# Side-chain substitutions in a minibinder against a PhoU domain protein

The starting design was an 87-residue minibinder that laid its first two helices against a mostly helical surface of a PhoU domain-containing protein from an unclassified Candidatus Omnitrophota bacterium.

Target sequence: MKDKLTTSLRQMSGTVVEMLQLIYQGLMENDAHYLNSALNKERIIDDLEKRVTTTIVGIAKTLDEKERKGFVLLEQTAQNFERMGDEMRSLIERIEIKIAEKLLFSDIGVEQYKEVFNKMHESVNLITKFIAEGNNEFLDAVLKNGEQIRALIERYRLEHLERLTKGICDPRAANMYFDMLDFTGNIARHCTNIARIHKGE

Starting binder: SHVLTEERLDNLAAALLKAPPFKRFIELLETFLIFLEKKDPGLKEIIEFVREKIEEYKKIKDPKEQKRAVKAFVKRLKEIYAEIEAQ

Backbone model:
Amino acid sequence: MKDKLTTSLRQMSGTVVEMLQLIYQGLMENDAHYLNSALNKERIIDDLEKRVTTTIVGIAKTLDEKERKGFVLLEQTAQNFERMGDEMRSLIERIEIKIAEKLLFSDIGVEQYKEVFNKMHESVNLITKFIAEGNNEFLDAVLKNGEQIRALIERYRLEHLERLTKGICDPRAANMYFDMLDFTGNIARHCTNIARIHKGE
Amino acid sequence: SHVLTEERLDNLAAALLKAPPFKRFIELLETFLIFLEKKDPGLKEIIEFVREKIEEYKKIKDPKEQKRAVKAFVKRLKEIYAEIEAQ
Repeated sequence: MKDKLTTSLRQMSGTVVEMLQLIYQGLMENDAHYLNSALNKERIIDDLEKRVTTTIVGIAKTLDEKERKGFVLLEQTAQNFERMGDEMRSLIERIEIKIAEKLLFSDIGVEQYKEVFNKMHESVNLITKFIAEGNNEFLDAVLKNGEQIRALIERYRLEHLERLTKGICDPRAANMYFDMLDFTGNIARHCTNIARIHKGE
Repeated sequence: SHVLTEERLDNLAAALLKAPPFKRFIELLETFLIFLEKKDPGLKEIIEFVREKIEEYKKIKDPKEQKRAVKAFVKRLKEIYAEIEAQ
């Protein structure tokens, strides 16, 4: 039973990685085809999370205390993957609007967002390695990376606000850039949540 | 000698009026408060106004009231700035 749930978690993590690759490509190429492909994969995450929850609920009465703690941990992990899927759906919606309305970010804004996105992608990759290998060093790396992402987003929100006040940024795009930083940061925060859960924090 | 000039305030105001979800408007105000505290800490009247309004606006649930709050905030912010410049 635990091996089946761990397999489901690997599938969820792999689907998140595939979605991130498609989202990044859609953004960089201004191509909604990649975003539609990513959106289609989000249902896999939802279905797998429901399967994990249903399985655990179905056996809950048969578990001793140690087993119950282990299965609760797996359920909480699946919930965080499902919430990453929700954040990615919101991010996809923003990028689709950006493409359709031909909204432009400054060159500096694009480079700053790419840095944040790639650091968030690294956190997802570290979680994926943890699920596959069980090494707590991956969890420590996620926690460290998560703090770096939080600090970068705080800094880049202020720098974006400054560019906005100077008239450098397209006003139509201004709220969209803040939203994209927020959704990207939320994905990273769910990785941090998974790491904290598995470390008993 | 303020980093926040009248022109920069006008640009910010235009962006605040285009922040469609009220939650995003509040998040922009929180970012603006941090900007003021770091770049123009001497603008104490504006800093206190923004801080007070963030706490007040977090409690507004009615969409019509939210829309009026955004417009009223922008108007009052510009008035306070003009009063500071007149001194």

All structures and outcomes described here were computed, and none was checked by experiment. Residues numbered above 87 belong to the target, and the rest to the binder.

On the binder's first helix, Arg8 and Asn11 hydrogen-bonded to Thr165, and Ala15 rested on Leu164. On the second, Arg24 formed salt bridges with Asp179 and Asp182, while Leu28, Thr31, Phe32, Ile34 and Phe35 covered a patch built around Leu158, Leu161 and Phe178. Each trial was made from the best design so far, called the parent, and compared with it.

## Trial 1: Lys38Leu

Lys38Leu, on the second helix, came out behind in the prediction. Both side chains only grazed Leu158, so the leucine buried little against the target. The Lys18 backbone gained a hydrogen bond to Asn175, and the contacts left the decline unexplained. The parent was kept.

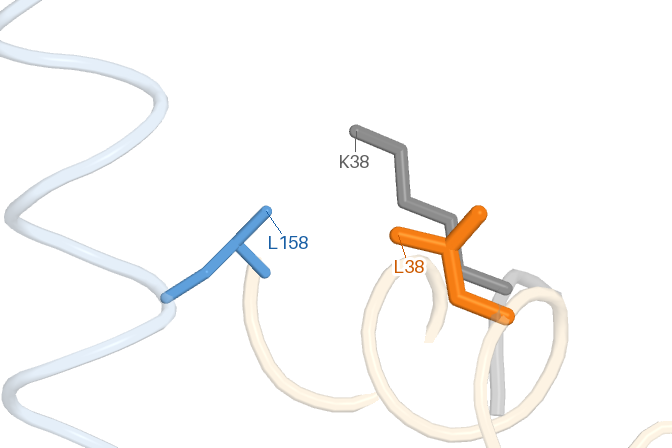
Lys38Leu beside target Leu158, with the old side chain gray, the new one orange and target residues blue. Here and below, any dashes link polar atoms that lie close in one sampled model; the discussion ignores those that don't recur across predictions.

## Trial 2: Arg8Glu

Arg8Glu, on the first helix, left the modelled interaction about the same. Glutamate still lay against Thr165 and Lys166. It lost the hydrogen bond to Thr165 but removed a positive charge from beside Lys166, and these effects may have cancelled. It was not adopted.

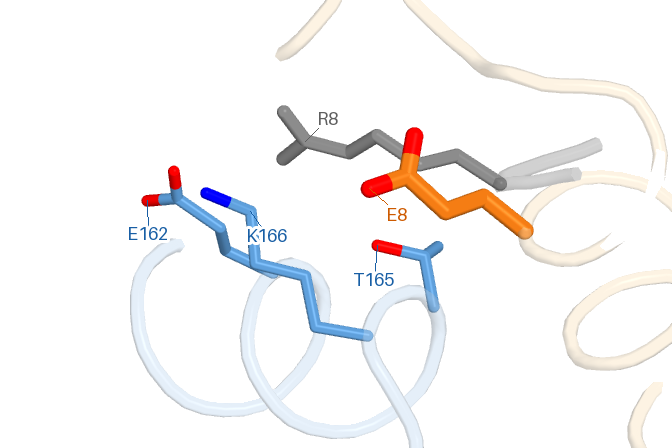
Arg8Glu with target Glu162, Thr165 and Lys166.

## Trial 3: Ala15Gly

The prediction was essentially unmoved by Ala15Gly, also on the first helix. The alanine methyl group had rested on Leu164, whereas glycine only brushed Leu164 and Pro171. Binder Leu12 now packed against Leu161, perhaps making up the difference. Alanine stayed.

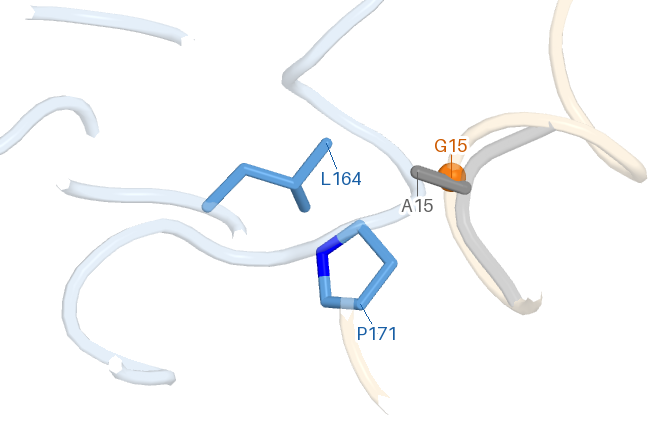
Ala15Gly with target Leu164 and Pro171.

## Trial 4: Leu12Arg, Lys18Asn and Leu28Ala

Together, Leu12Arg, Lys18Asn and Leu28Ala came out far behind, and the binder could no longer be placed reliably on the target. In the parent, Leu12 and Lys18 on the first helix made only glancing contacts, while Leu28 on the second lay against Phe178. Losing that packing or putting a charge near Leu161 could have hurt, but the causes could not be separated. All three were discarded.

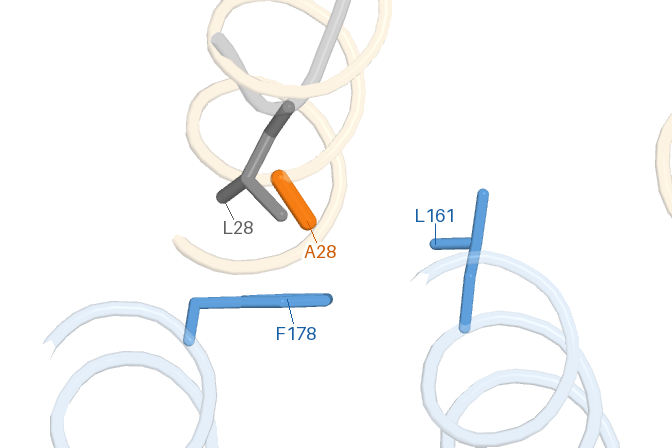
Leu28Ala with target Leu161 and Phe178.

## Trial 5: Leu28Pro

With Leu28Pro alone, the modelled interaction got much weaker, and again no trustworthy binding arrangement emerged. Proline removed the leucine that had met Phe178, and it also lacks the amide hydrogen needed within a helix. Either defect could have been responsible, so Leu28 remained.

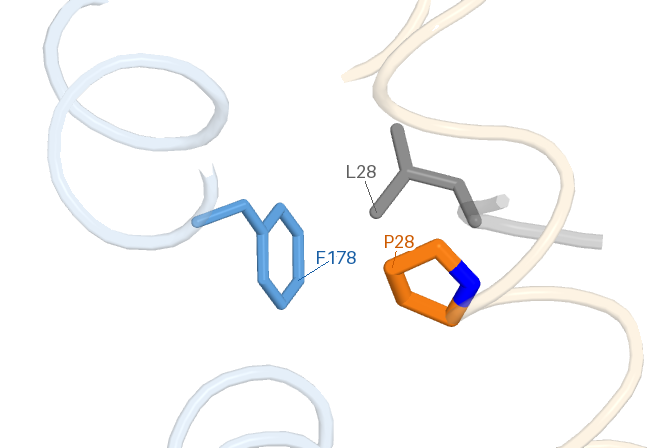
Leu28Pro with target Phe178.

## Trial 6: Arg8Pro

Arg8Pro fell behind the parent in the prediction. Proline touched Thr165 but lost the hydrogen bond to it and the contact with Lys166. Binder Asn11 shifted from Thr165 to Leu164, and Ala15 came off Leu164. Since glutamate had given up the same hydrogen bond harmlessly, a disturbed first helix was the likelier cause. The substitution was dropped.

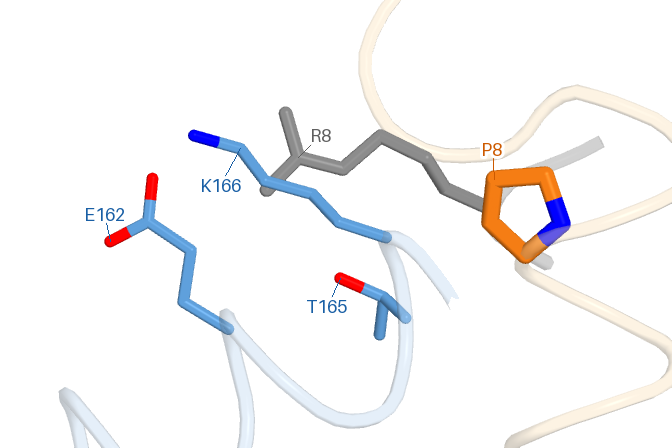
Arg8Pro with target Glu162, Thr165 and Lys166.

## Trial 7: Ile34Glu

Ile34Glu, on the second helix, finished level with the parent in the prediction. Glutamate packed against Leu158 as isoleucine had, although its charge came close to Glu154. Its methylene groups apparently supplied enough nonpolar surface there. Isoleucine was retained.

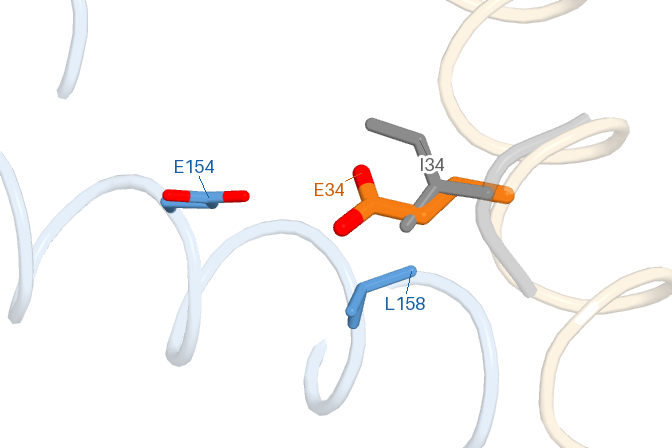
Ile34Glu with target Glu154 and Leu158.

## Trial 8: Thr31Leu

Thr31Leu, on the second helix, made the modelled interaction stronger. Threonine had hydrogen-bonded to Arg157 and lain against Arg157, Leu158 and Leu161. Leucine gave up the bond, kept all three packing partners and also reached Phe178. The larger nonpolar side chain probably filled this greasy site better, even though binder Phe32 and Phe35 drew away from Leu161. Arg24 also gained a hydrogen bond to Asn175. This design became the parent.

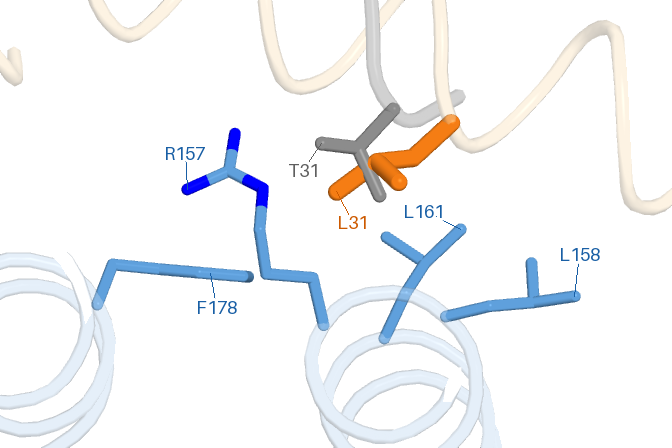
Thr31Leu with target Arg157, Leu158, Leu161 and Phe178.

## Trial 9: Pro20Ser, Glu27Asn and Leu43Phe

Combining Pro20Ser, Glu27Asn and Leu43Phe made no real difference to the prediction. On the second helix, Glu27 had formed a salt bridge with Arg157 while sitting near the like-charged Asp182. Asparagine hardly touched either, plausibly shedding attraction and repulsion together. Neither new loop residue, Ser20 or Phe43, held a steady contact with the target. None was carried forward.

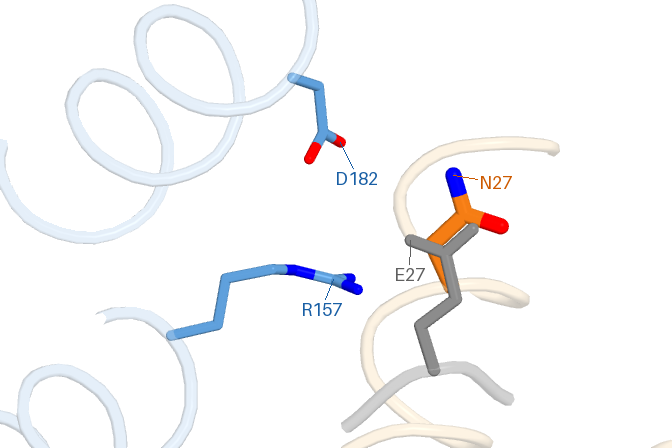
Glu27Asn with target Arg157 and Asp182.

## Trial 10: Lys38Gln

Lys38Gln neither strengthened nor weakened the modelled interaction appreciably. Glutamine skimmed Leu158 just as lysine had. Taken with the leucine result, this suggested that the position suited a polar side chain without needing a charge. The parent stood.

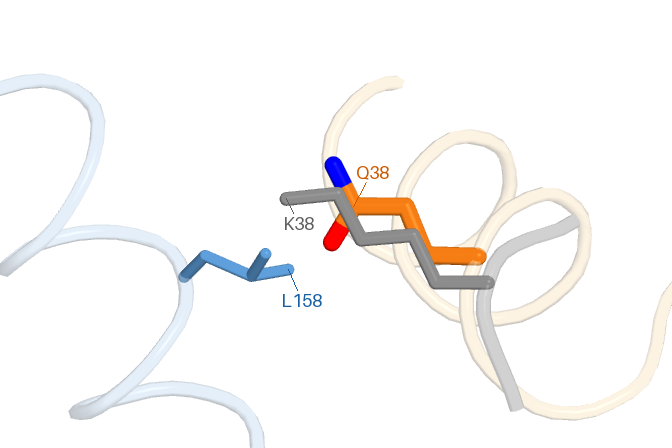
Lys38Gln with target Leu158.

## Trial 11: Arg24Gln

The modelled interaction got much weaker with Arg24Gln. From the second helix, arginine had formed salt bridges with Asp179 and Asp182, hydrogen-bonded to Asn175 and lain against Phe178. The shorter, neutral glutamine managed only a hydrogen bond to Asp179. Pairing with the aspartates seemed to be worth far more than relief from repulsion by nearby Arg157. Arginine was kept.

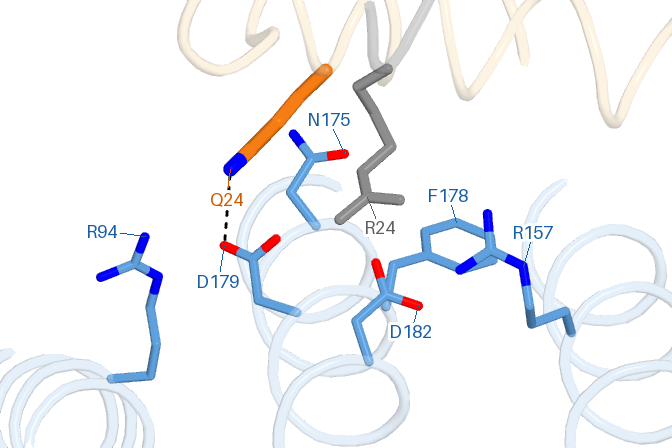
Arg24Gln with target Arg94, Arg157, Asn175, Phe178, Asp179 and Asp182.

## Trial 12: Arg8Glu, Asn11His and Arg24Gln

The set of Arg8Glu, Asn11His and Arg24Gln came out far behind in the prediction. Glu8 formed a salt bridge with Lys166, and His11 kept the backbone hydrogen bond to Thr165 while adding one to Gly167. Gln24, however, again lacked the salt bridges to the aspartates. Given the previous trial, that loss was probably enough, and the new first-helix contacts did not compensate. The set was rejected.

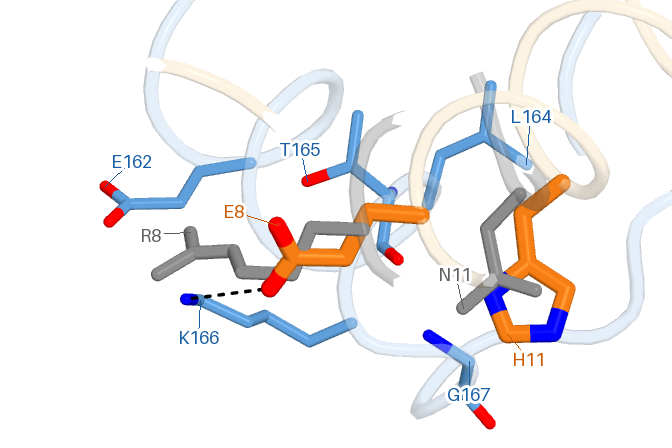
Asn11His and Arg8Glu with target Glu162, Leu164, Thr165, Lys166 and Gly167.

## Trial 13: His2Tyr, Glu27Ser and Leu43Met

His2Tyr, Glu27Ser and Leu43Met together came out ahead in the prediction. In the N-terminal loop, His2 had made no lasting contact, whereas tyrosine lay against Glu162 and Lys166 and hydrogen-bonded to Thr165 as Arg8 lost its own bond there. Ser27 replaced the salt bridge to Arg157 with a hydrogen bond and removed the negative charge near Asp182. Met43 had no steady target contact, and binder Phe32 and Phe35 returned to Leu161. No substitution was tested alone, so the credit remained shared, and all three entered the new parent.

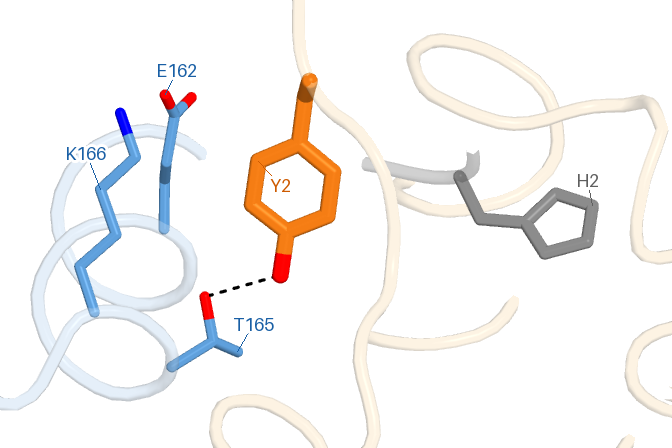
His2Tyr with target Glu162, Thr165 and Lys166, the old binder laid onto the new pose.

## Trial 14: Arg8Tyr, Leu12Val and Leu29Ala

Arg8Tyr, Leu12Val and Leu29Ala left the modelled interaction much weaker. Tyr8 still lay against Thr165 and Lys166, Val12 touched the target as lightly as leucine had, and position 29 on the second helix made no steady contact in either form. The conspicuous loss was at Tyr2, which gave up its packing and hydrogen bond. Tyr8 may have crowded it out, or the smaller side chains may have loosened the binder's fold. The parent was unchanged.

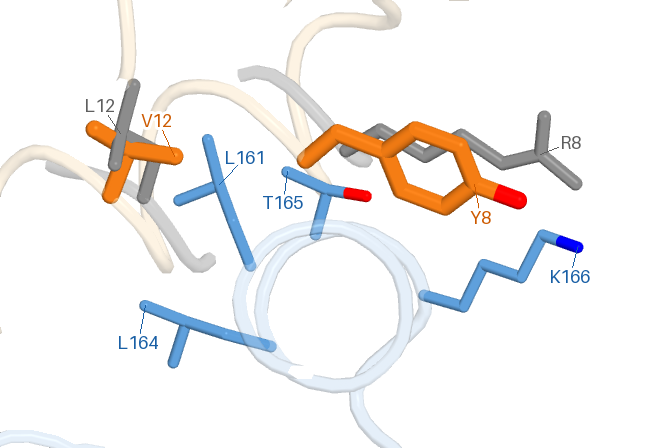
Arg8Tyr and Leu12Val with target Leu161, Leu164, Thr165 and Lys166.

## Trial 15: Lys18Tyr, Leu31Ala and Phe35Tyr

The prediction put Lys18Tyr, Leu31Ala and Phe35Tyr, made together, far behind the parent. Ala31 reached only Phe178, abandoning Arg157, Leu158 and Leu161. Tyr35 lost Leu158, Tyr18 kept Arg172 but lost Pro171, and Tyr2 again lost its contacts. Shrinking position 31 was a plausible cause in light of trial 8, although it was not isolated. None was kept.

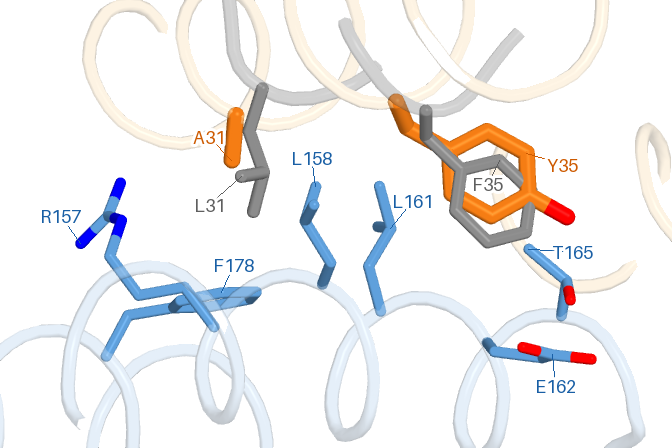
Phe35Tyr and Leu31Ala with target Arg157, Leu158, Leu161, Glu162, Thr165 and Phe178.

## The final design

The best design came from trial 13 and carried His2Tyr, Glu27Ser, Thr31Leu and Leu43Met. It came out far ahead of the starting design in the prediction, with a confidently modelled interface.

Final binder: SYVLTEERLDNLAAALLKAPPFKRFISLLELFLIFLEKKDPGMKEIIEFVREKIEEYKKIKDPKEQKRAVKAFVKRLKEIYAEIEAQ

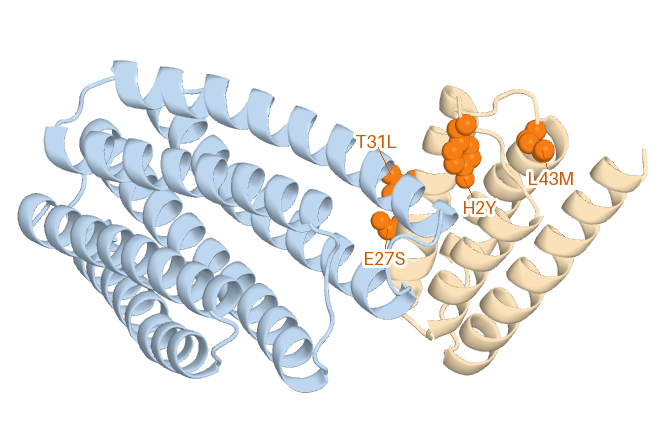
The final complex, with the target pale blue, the binder pale orange and side chains that differ from the start as orange spheres.

## What this target wants from a binder

The predictions favored a second helix that covered the target's Leu158, Leu161 and Phe178 with nonpolar side chains: leucine at binder position 31, flanked by Leu28, Phe32 and Phe35. They also strongly favored arginine at position 24, where its length and charge suited Asp179 and Asp182. Tyrosine at position 2, beside Thr165, and serine at 27, beside Arg157, were favored as part of a group.

The predictions tolerated glutamate at 8 or 34, glycine at 15 and glutamine at 38. They disfavored proline at helical positions 8 and 28, leucine at 38 and glutamine at 24, as well as combinations that shrank Leu28 or Leu31 or dislodged Tyr2.